# Tuning a minibinder against a LytTR regulator

The target was a LytTR-family transcriptional regulator from an unclassified Lachnospiraceae bacterium, possibly a single domain of it: MRIRFEIDEQGDEEVIIRLKQMDERIGVIQQALSEVLSGHASFPFYQNEKEFYFPLSEILFFETQSKEVMAHTKNQVYTVKHRLYELEELLPVSFLRVSKSTIVNVSKILSIDKNLTGASEVEFADSYKKIFVSRGYYKVLKEKMESRRYRV

The starting design was a helical, 94-residue minibinder: MARVSARLRRLFRRAERLLERVIRRAARRASVSADDRRALRRLRRRLREGRERVTENELLDVMQNVASGLYHVFGIDDDERDRLQKQLRRIFRQ

The two are predicted to dock like this:
């Protein structure tokens, strides 16, 4: 499959997928494009039995609490029905597992306070919320943060 | 203005007493090093930040984060973490 880009300031914006025949890849491709173009998750967020649909850019991190997985925004908490390992397969590359219990949105990290004896602490812009990064995950997170800096 | 309701102050004090008890117990079991003392000060500072929350959900979030710090930094086990998180939810009736 070839990818082409055309810039036309006067034309309508569109994505064209040409295939020789129908196949199951269409569904996967459509879902991936929807996530990129809208930034919404392919799954709902729950609060008080309500289903919410909002951009993944609103999510700071996912964290397990007891047997539930919580999705955290700047000031709200939602539940999701997926386990962390399933979320790793569903989420964009900006989301990274940083402990047994936490997946963080690396693009939202403001600072990392390294702890010499244990887990490091992560802060986010404009939020009181913080998470911890296990020692074994610190190196991978640091490499991801450095990759993020070169993508202004 | 009464930025923090009387109820919210009572919830804070109950959660604070619970977490401080666990913090002290964890600190007694840990090696007393400069890194441990720094981590302890950081955790207690985070606990005090709960006083500045204006909703029960935000306060609970901060308190659950302190419990997470006890787990990740001071190594309370999975059962103690889960019990602590349940006790916090019970204080907030969730």
């Amino acid at each position: 499959m070839r990818i082409r880009f055309e810039i036309d300031e006067q034309g309508d914006e569109e994505v064209i997928i040409r295939l020789k025949q129908m196949d199951e890849r269409i569904g996967v491709i459509q879902q991936a494009l929807s996530e990129v173009l809208s930034g919404h998750a392919s799954f709902p967020f729950y609060q008080n039995e309500k289903e919410f649909y909002f951009p993944l850019s609103e999510i700071l991190f996912f964290e397990t609490q007891s047997k539930e997985v919580m999705a955290h925004t700047k000031n709200q908490v939602y539940t999701v029905k997926h386990r962390l390992y399933e979320l790793e397969e569903l989420l964009p590359v900006s989301f990274l597992r940083v402990s047994k219990s936490t997946i963080v949105n690396v693009s939202k990290i403001l600072s990392i306070d390294k702890n010499l004896t244990g887990a490091s602490e992560v802060e986010f812009a404009d939020s009181y919320k913080k998470i911890f990064v296990s020692r074994g995950y610190y190196k991978v997170l640091k490499e991801k943060m450095e990759s993020r800096r070169y993508r202004v | 203005m009464a930025r923090v309701s009387a109820r919210l102050r009572r919830l804070f004090r109950r959660a604070e007493r619970l977490l401080e008890r666990v913090i002290r117990r964890a600190a007694r079991r840990a090696s007393v090093s400069a890194d441990d003392r720094r981590a302890l000060r950081r955790l207690r500072r985070r606990l005090r930040e709960g006083r500045e929350r204006v909703t029960e959900n935000e306060l609970l979030d901060v308190m659950q984060n302190v419990a997470s710090g006890l787990y990740h930094v001071f190594g309370i086990d999975d059962d103690e973490r889960d019990r602590l998180q349940k006790q916090l939810r019970r204080i907030f009736r969730q």

The site spanned target strands bearing E63, Q65, E121 and F132, and loops bearing K100, N115, Y128 and K130. All structures and binding effects here came from computation, not experiment. Each step made substitutions in the baseline, the best binder so far.

## Step 1

A39T, Q64S and D78Y came first. Binder Q64 had rested on target Q65, D78 had paired with target K100, and A39 had no steady partner.

The set was expected to reduce affinity. No reliable pose emerged; losing the charge pair and shortening Q64 may both have contributed.

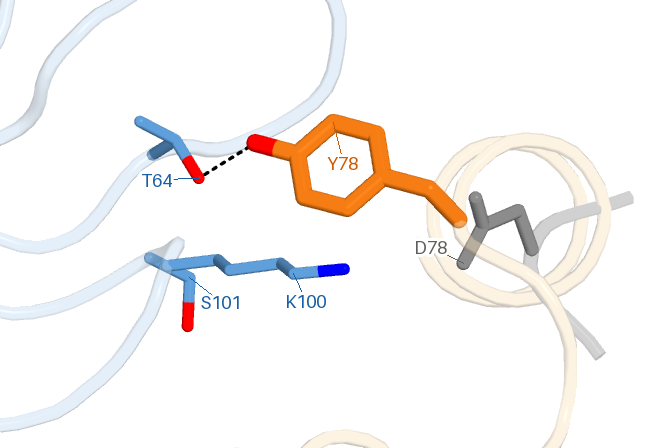
D78Y near target T64, K100 and S101, with the old side chain gray, the new orange and target residues blue. Throughout, dashed lines are the polar contacts of just the one model drawn; the description keeps to bonds found in a majority of the models.

## Step 2

E58Q altered a residue lying against target Y128, while S68Q lengthened one that only grazed target E63 and F132.

Together they were expected to enhance affinity, and both entered the baseline. Q58 kept the tyrosine contact, and Q68 packed against E63 and F132, plausibly filling space that serine left empty.

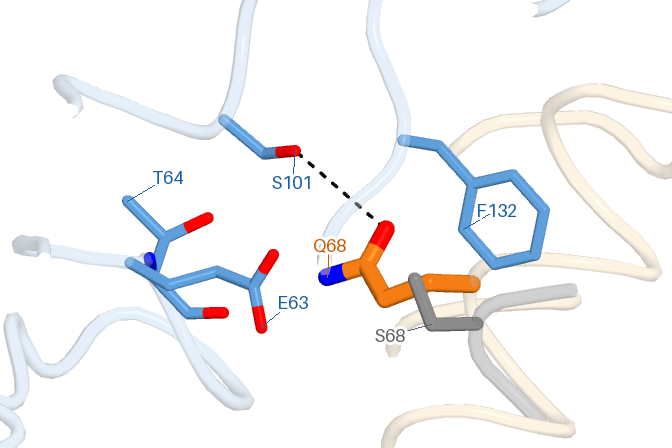
S68Q with target E63, T64, S101 and F132.

## Step 3

D35N and R38W changed helix 2, where D35 lay against target L116 and R38 brushed it.

This pair was expected to hurt. W38 settled on target D113, N115, S120 and E121, and N35 on T117, but the binder shifted and its Q68 left target F132. The bulky ring may have displaced better contacts.

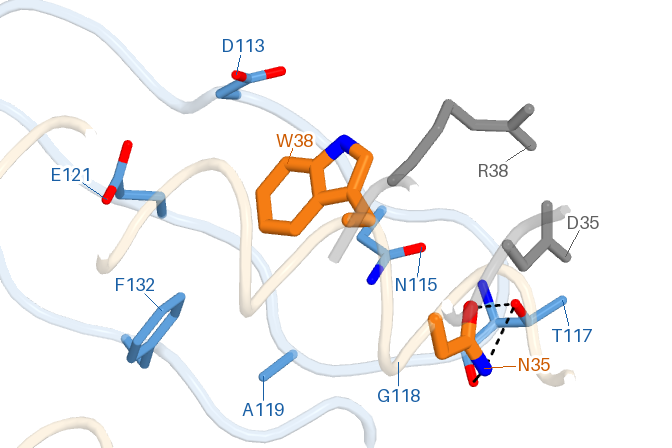
R38W and D35N with target D113, N115, T117 and E121.

## Step 4

E49R reversed a charge paired with target K130. Q64E acidified a residue that hydrogen-bonded to and packed against target Q65.

Affinity was expected to fall sharply. R49 put positive charge beside the lysine, and E64 all but lost Q65, so repulsion and a missing hydrogen bond were both plausible causes.

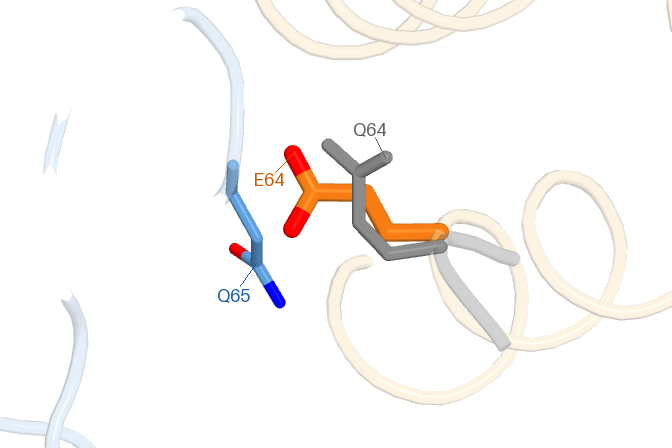
Q64E beside target Q65.

## Step 5

S33T, R42K and V73Q came next. Binder S33 had no lasting contact, R42 paired with target D113 and E121, and V73 touched target F132.

The trio was expected to help and became the baseline. T33 stayed free, and K42 preserved the salt bridges. Q73 packed on target A119 and F132 and hydrogen-bonded to N115 and the A119 backbone. Valine cannot make such bonds, so Q73 was the likeliest contributor.

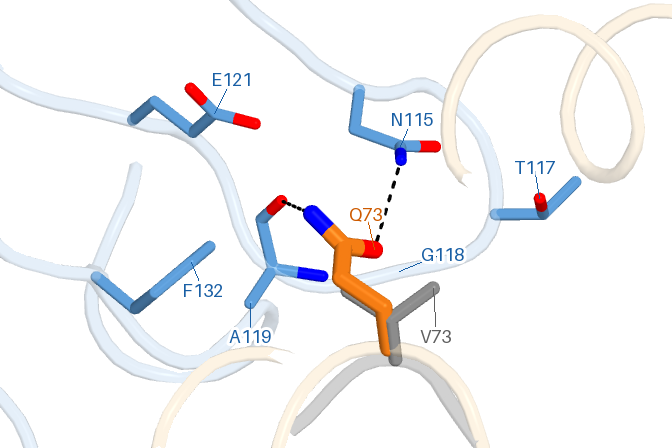
V73Q with target N115, A119 and F132.

## Step 6

R46Q, Q68D and Y71N were combined. Binder R46 had paired with target E121 and leaned on K130. Q68 had packed on target E63 and F132 and bonded to the T64 backbone, while Y71 skimmed target K100.

A large loss of affinity was expected, and no dependable pose was found. Removing a salt bridge while placing an acid near E63 could explain it.

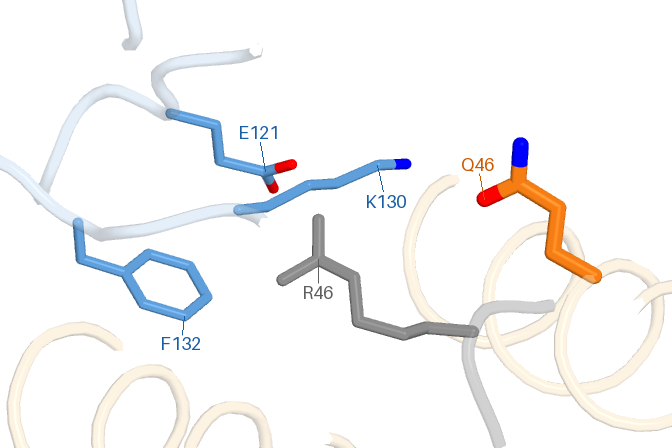
R46Q, overlaid on the earlier design's pose, with target E121, K130 and F132.

## Step 7

Q68R and Y71L revisited the residues beside target E63, F132 and K100, joined by R81L, where arginine just reached target S101.

These were expected to hurt badly, leaving the pose uncertain. Arginine might have complemented E63 in charge, but perhaps fitted this spot less well than glutamine.

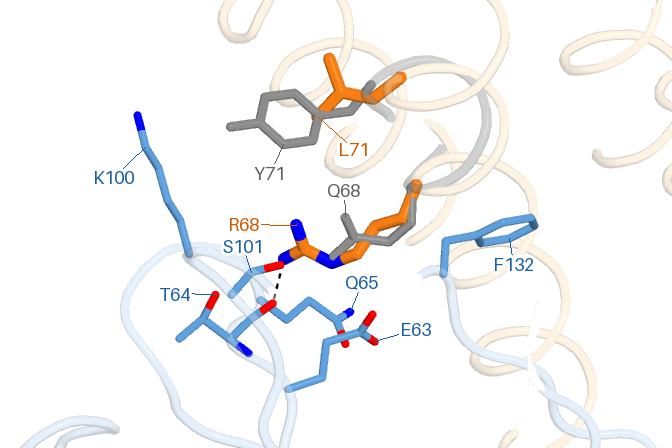
Q68R and Y71L with target E63, K100 and F132.

## Step 8

L88Y and F92R replaced hydrophobic helix 4 residues with no steady target partners.

The substitutions were expected to reduce affinity. R92 hydrogen-bonded to target Q65 and Y88 grazed it, while binder Q73 lost its bond to target N115. The old side chains may have supported the binder's own fold.

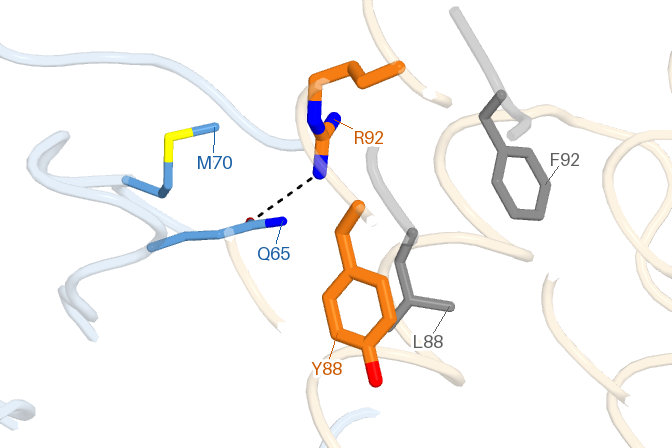
F92R and L88Y with target Q65 and M70.

## Step 9

D35N and K86Y changed residues that lightly touched target T117 and S66, respectively. Q73S shortened the side chain bonded to target N115 and A119.

Much lower affinity was expected, with no trustworthy pose. Serine was probably too short to replace glutamine's bonds, although its effect was not isolated.

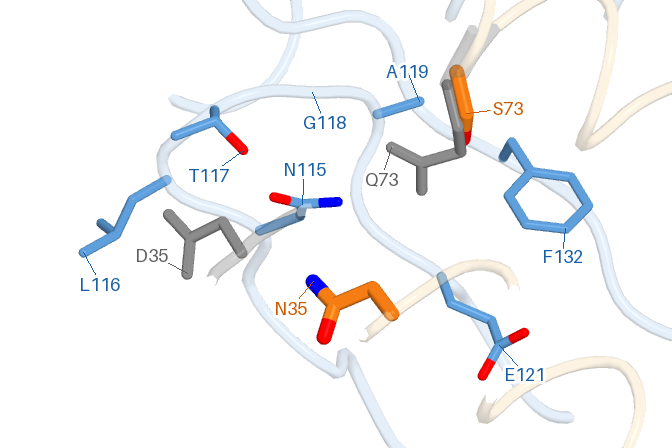
Q73S and D35N with target N115, T117, A119 and F132.

## Step 10

N57Q extended a residue with no stable contact, and H72M replaced a binder histidine lying on target A119 and F132.

Expected to enhance affinity, both were carried forward. Q57 reached target V77, while M72 kept histidine's partners and added S99 and S134. Flexible methionine may have followed this surface better than a rigid ring.

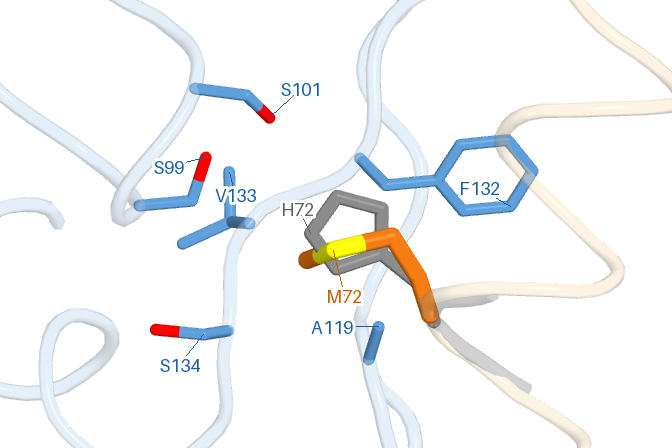
H72M with target S99, A119, F132 and S134.

## Step 11

D61R changed a residue that hydrogen-bonded to and packed on target Y128 and paired with K129. It came with R81I and K86L, at marginal contacts with target S101 and S66.

The combination was expected to hurt severely. R61 still touched Y128 and found target F61, E63 and the K130 backbone; I81 lost contact and L86 stayed marginal. The new interactions apparently could not replace aspartate's.

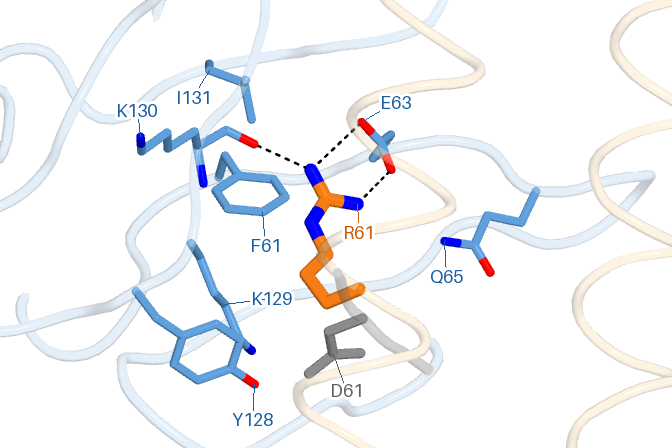
D61R with target F61, E63, Y128, K129 and K130.

## Step 12

D36E altered a residue without a steady partner, and Q64R replaced the glutamine resting on target Q65.

Affinity was expected to drop steeply. E36 remained free, while R64 reached target F61, E63 and the K130 backbone. Binder D61 lost its bonds to target Y128 and K129, suggesting that arginine disturbed its neighbor.

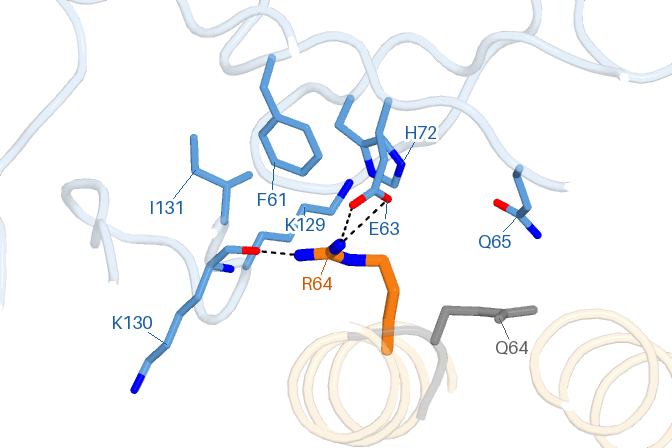
Q64R with target F61, E63, Q65 and K130.

## Step 13

R46N, R53I and Q85L followed. Binder R46 had bonded to the target Y128 backbone and lain against K130, and R53 had brushed Y128. Q85 had packed on target Q65 and bonded to the S66 backbone.

The set was expected to reduce affinity greatly. N46 hydrogen-bonded to target E121 and K130, I53 packed on Y128, and L85 kept only its packing. Both backbone bonds vanished, as did D61's bonds to Y128 and K129, probably outweighing the gains.

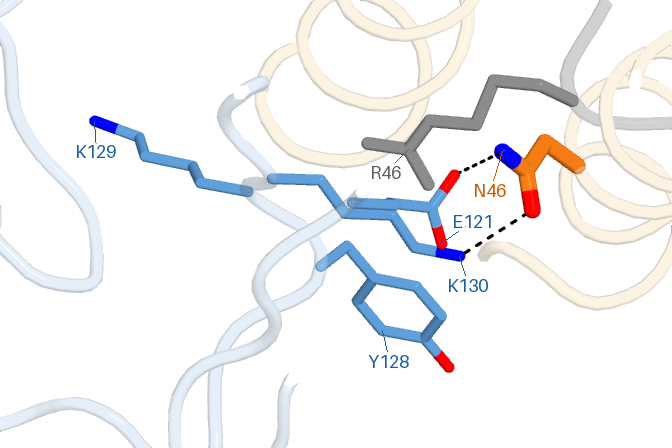
R46N with target E121, Y128, K129 and K130.

## Step 14

Q64R, at the contact with target Q65, was now paired with L88Y, where leucine had no steady partner.

This was expected to hurt. Y88 found no partner, R64 again reached target F61, E63 and K130, and binder D61 again lost its hydrogen bond to target Y128. The repetition pointed toward R64 as disruptive.

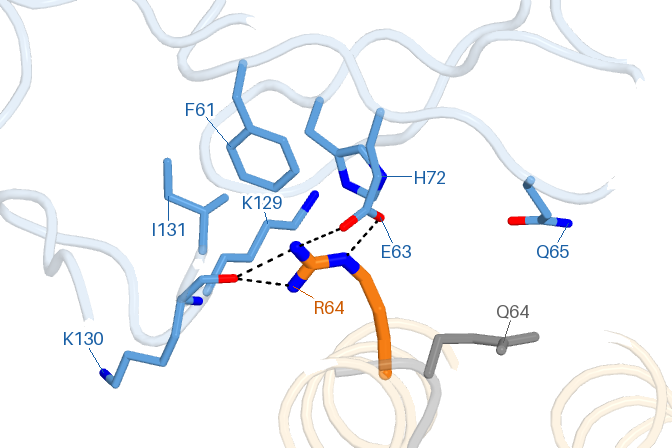
Q64R among target F61, E63, Q65 and K130.

## Step 15

D35G removed a side chain hydrogen-bonded to target T117, alongside L88Y at the noncontacting leucine.

A major reduction in affinity was expected. G35 hardly met T117, and Y88 made no lasting contact. Besides forfeiting the bond, glycine may have loosened helix 2.

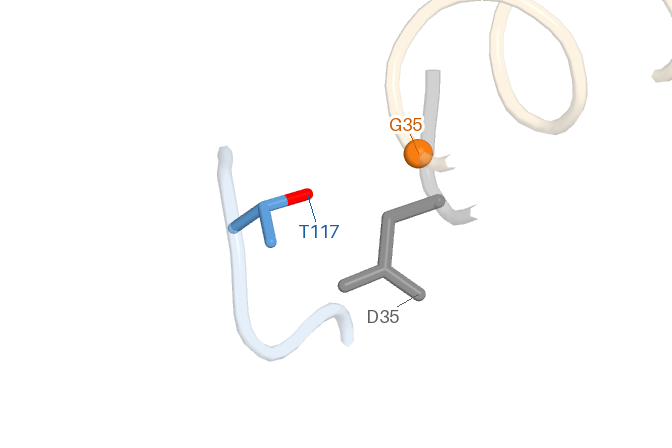
D35G beside target T117.

## Step 16

L88Y and F92R were retried on the current baseline, where neither original residue steadily touched the target.

This time they were expected to hurt greatly. Y88 packed on target Q65, R92 skimmed target E68, M70 and T79, and binder R46 traded the target Y128 backbone for E121. These contacts did not explain so large a penalty.

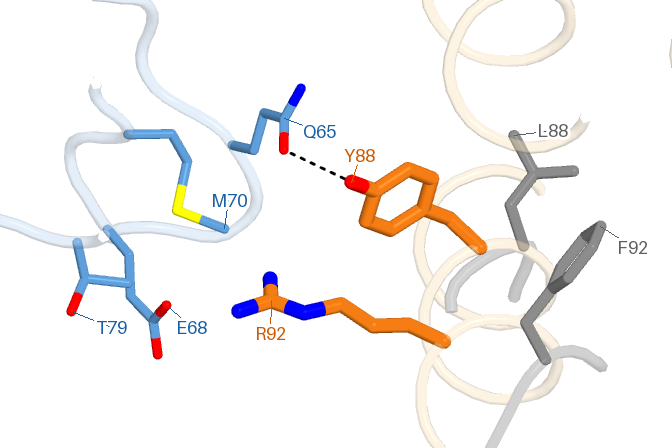
F92R and L88Y with target Q65, E68, M70 and T79.

## Step 17

Q68M replaced a residue packed on target E63 and F132 and hydrogen-bonded to S101. Y71L changed the light contact with target K100, and Q85T the contact with target Q65 and S66.

Affinity was expected to suffer heavily, and no credible pose remained. Lost glutamine hydrogen bonds offered one explanation, but Y71 had changed in every variant replacing Q68, leaving their roles entangled.

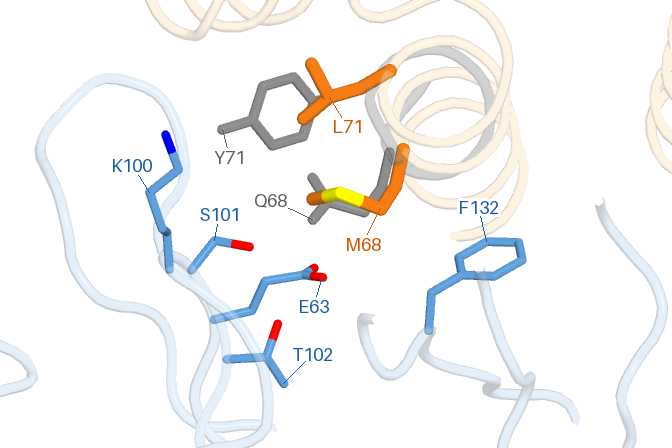
Q68M and Y71L with target E63, K100, S101 and F132.

## What this target wants

The best design came from step 10 and carried S33T, R42K, N57Q, E58Q, S68Q, H72M and V73Q. It had a confidently modelled interface and was predicted to bind far better than the start.

Its sequence was: MARVSARLRRLFRRAERLLERVIRRAARRASVTADDRRALRKLRRRLREGRERVTEQQLLDVMQNVAQGLYMQFGIDDDERDRLQKQLRRIFRQ

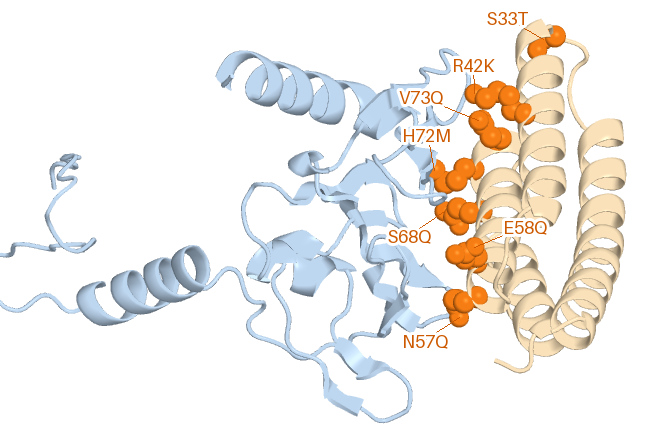
The final complex, with the target pale blue, the binder pale orange and side chains differing from the start as orange spheres.

The predictions favored an interface centered on helix 3: glutamine at 68 and methionine at 72 against target F132, and glutamine at 73 bonding to target N115 and A119. Nearby, they favored binder D61 for target Y128 and K129, N65 for the K130 backbone, and glutamines at 57, 58 and 64 against target V77, Y128 and Q65.

On the flanks, the favored design offered a positive side chain at 42 to target D113 and E121, D35 to T117, and R46 to the Y128 backbone. Binder Q85 and R89 supplied hydrogen bonds around target Q65 and S66.

The predictions disfavored variants with arginine at 49, 61 or 64, shorter side chains at 46 or 73, tryptophan at 38, tyrosine at 88, or joint replacement of Q68 and Y71. Substitutions always came in groups, so individual roles remained inferences, but new contacts generally did not repay the loss of established polar ones.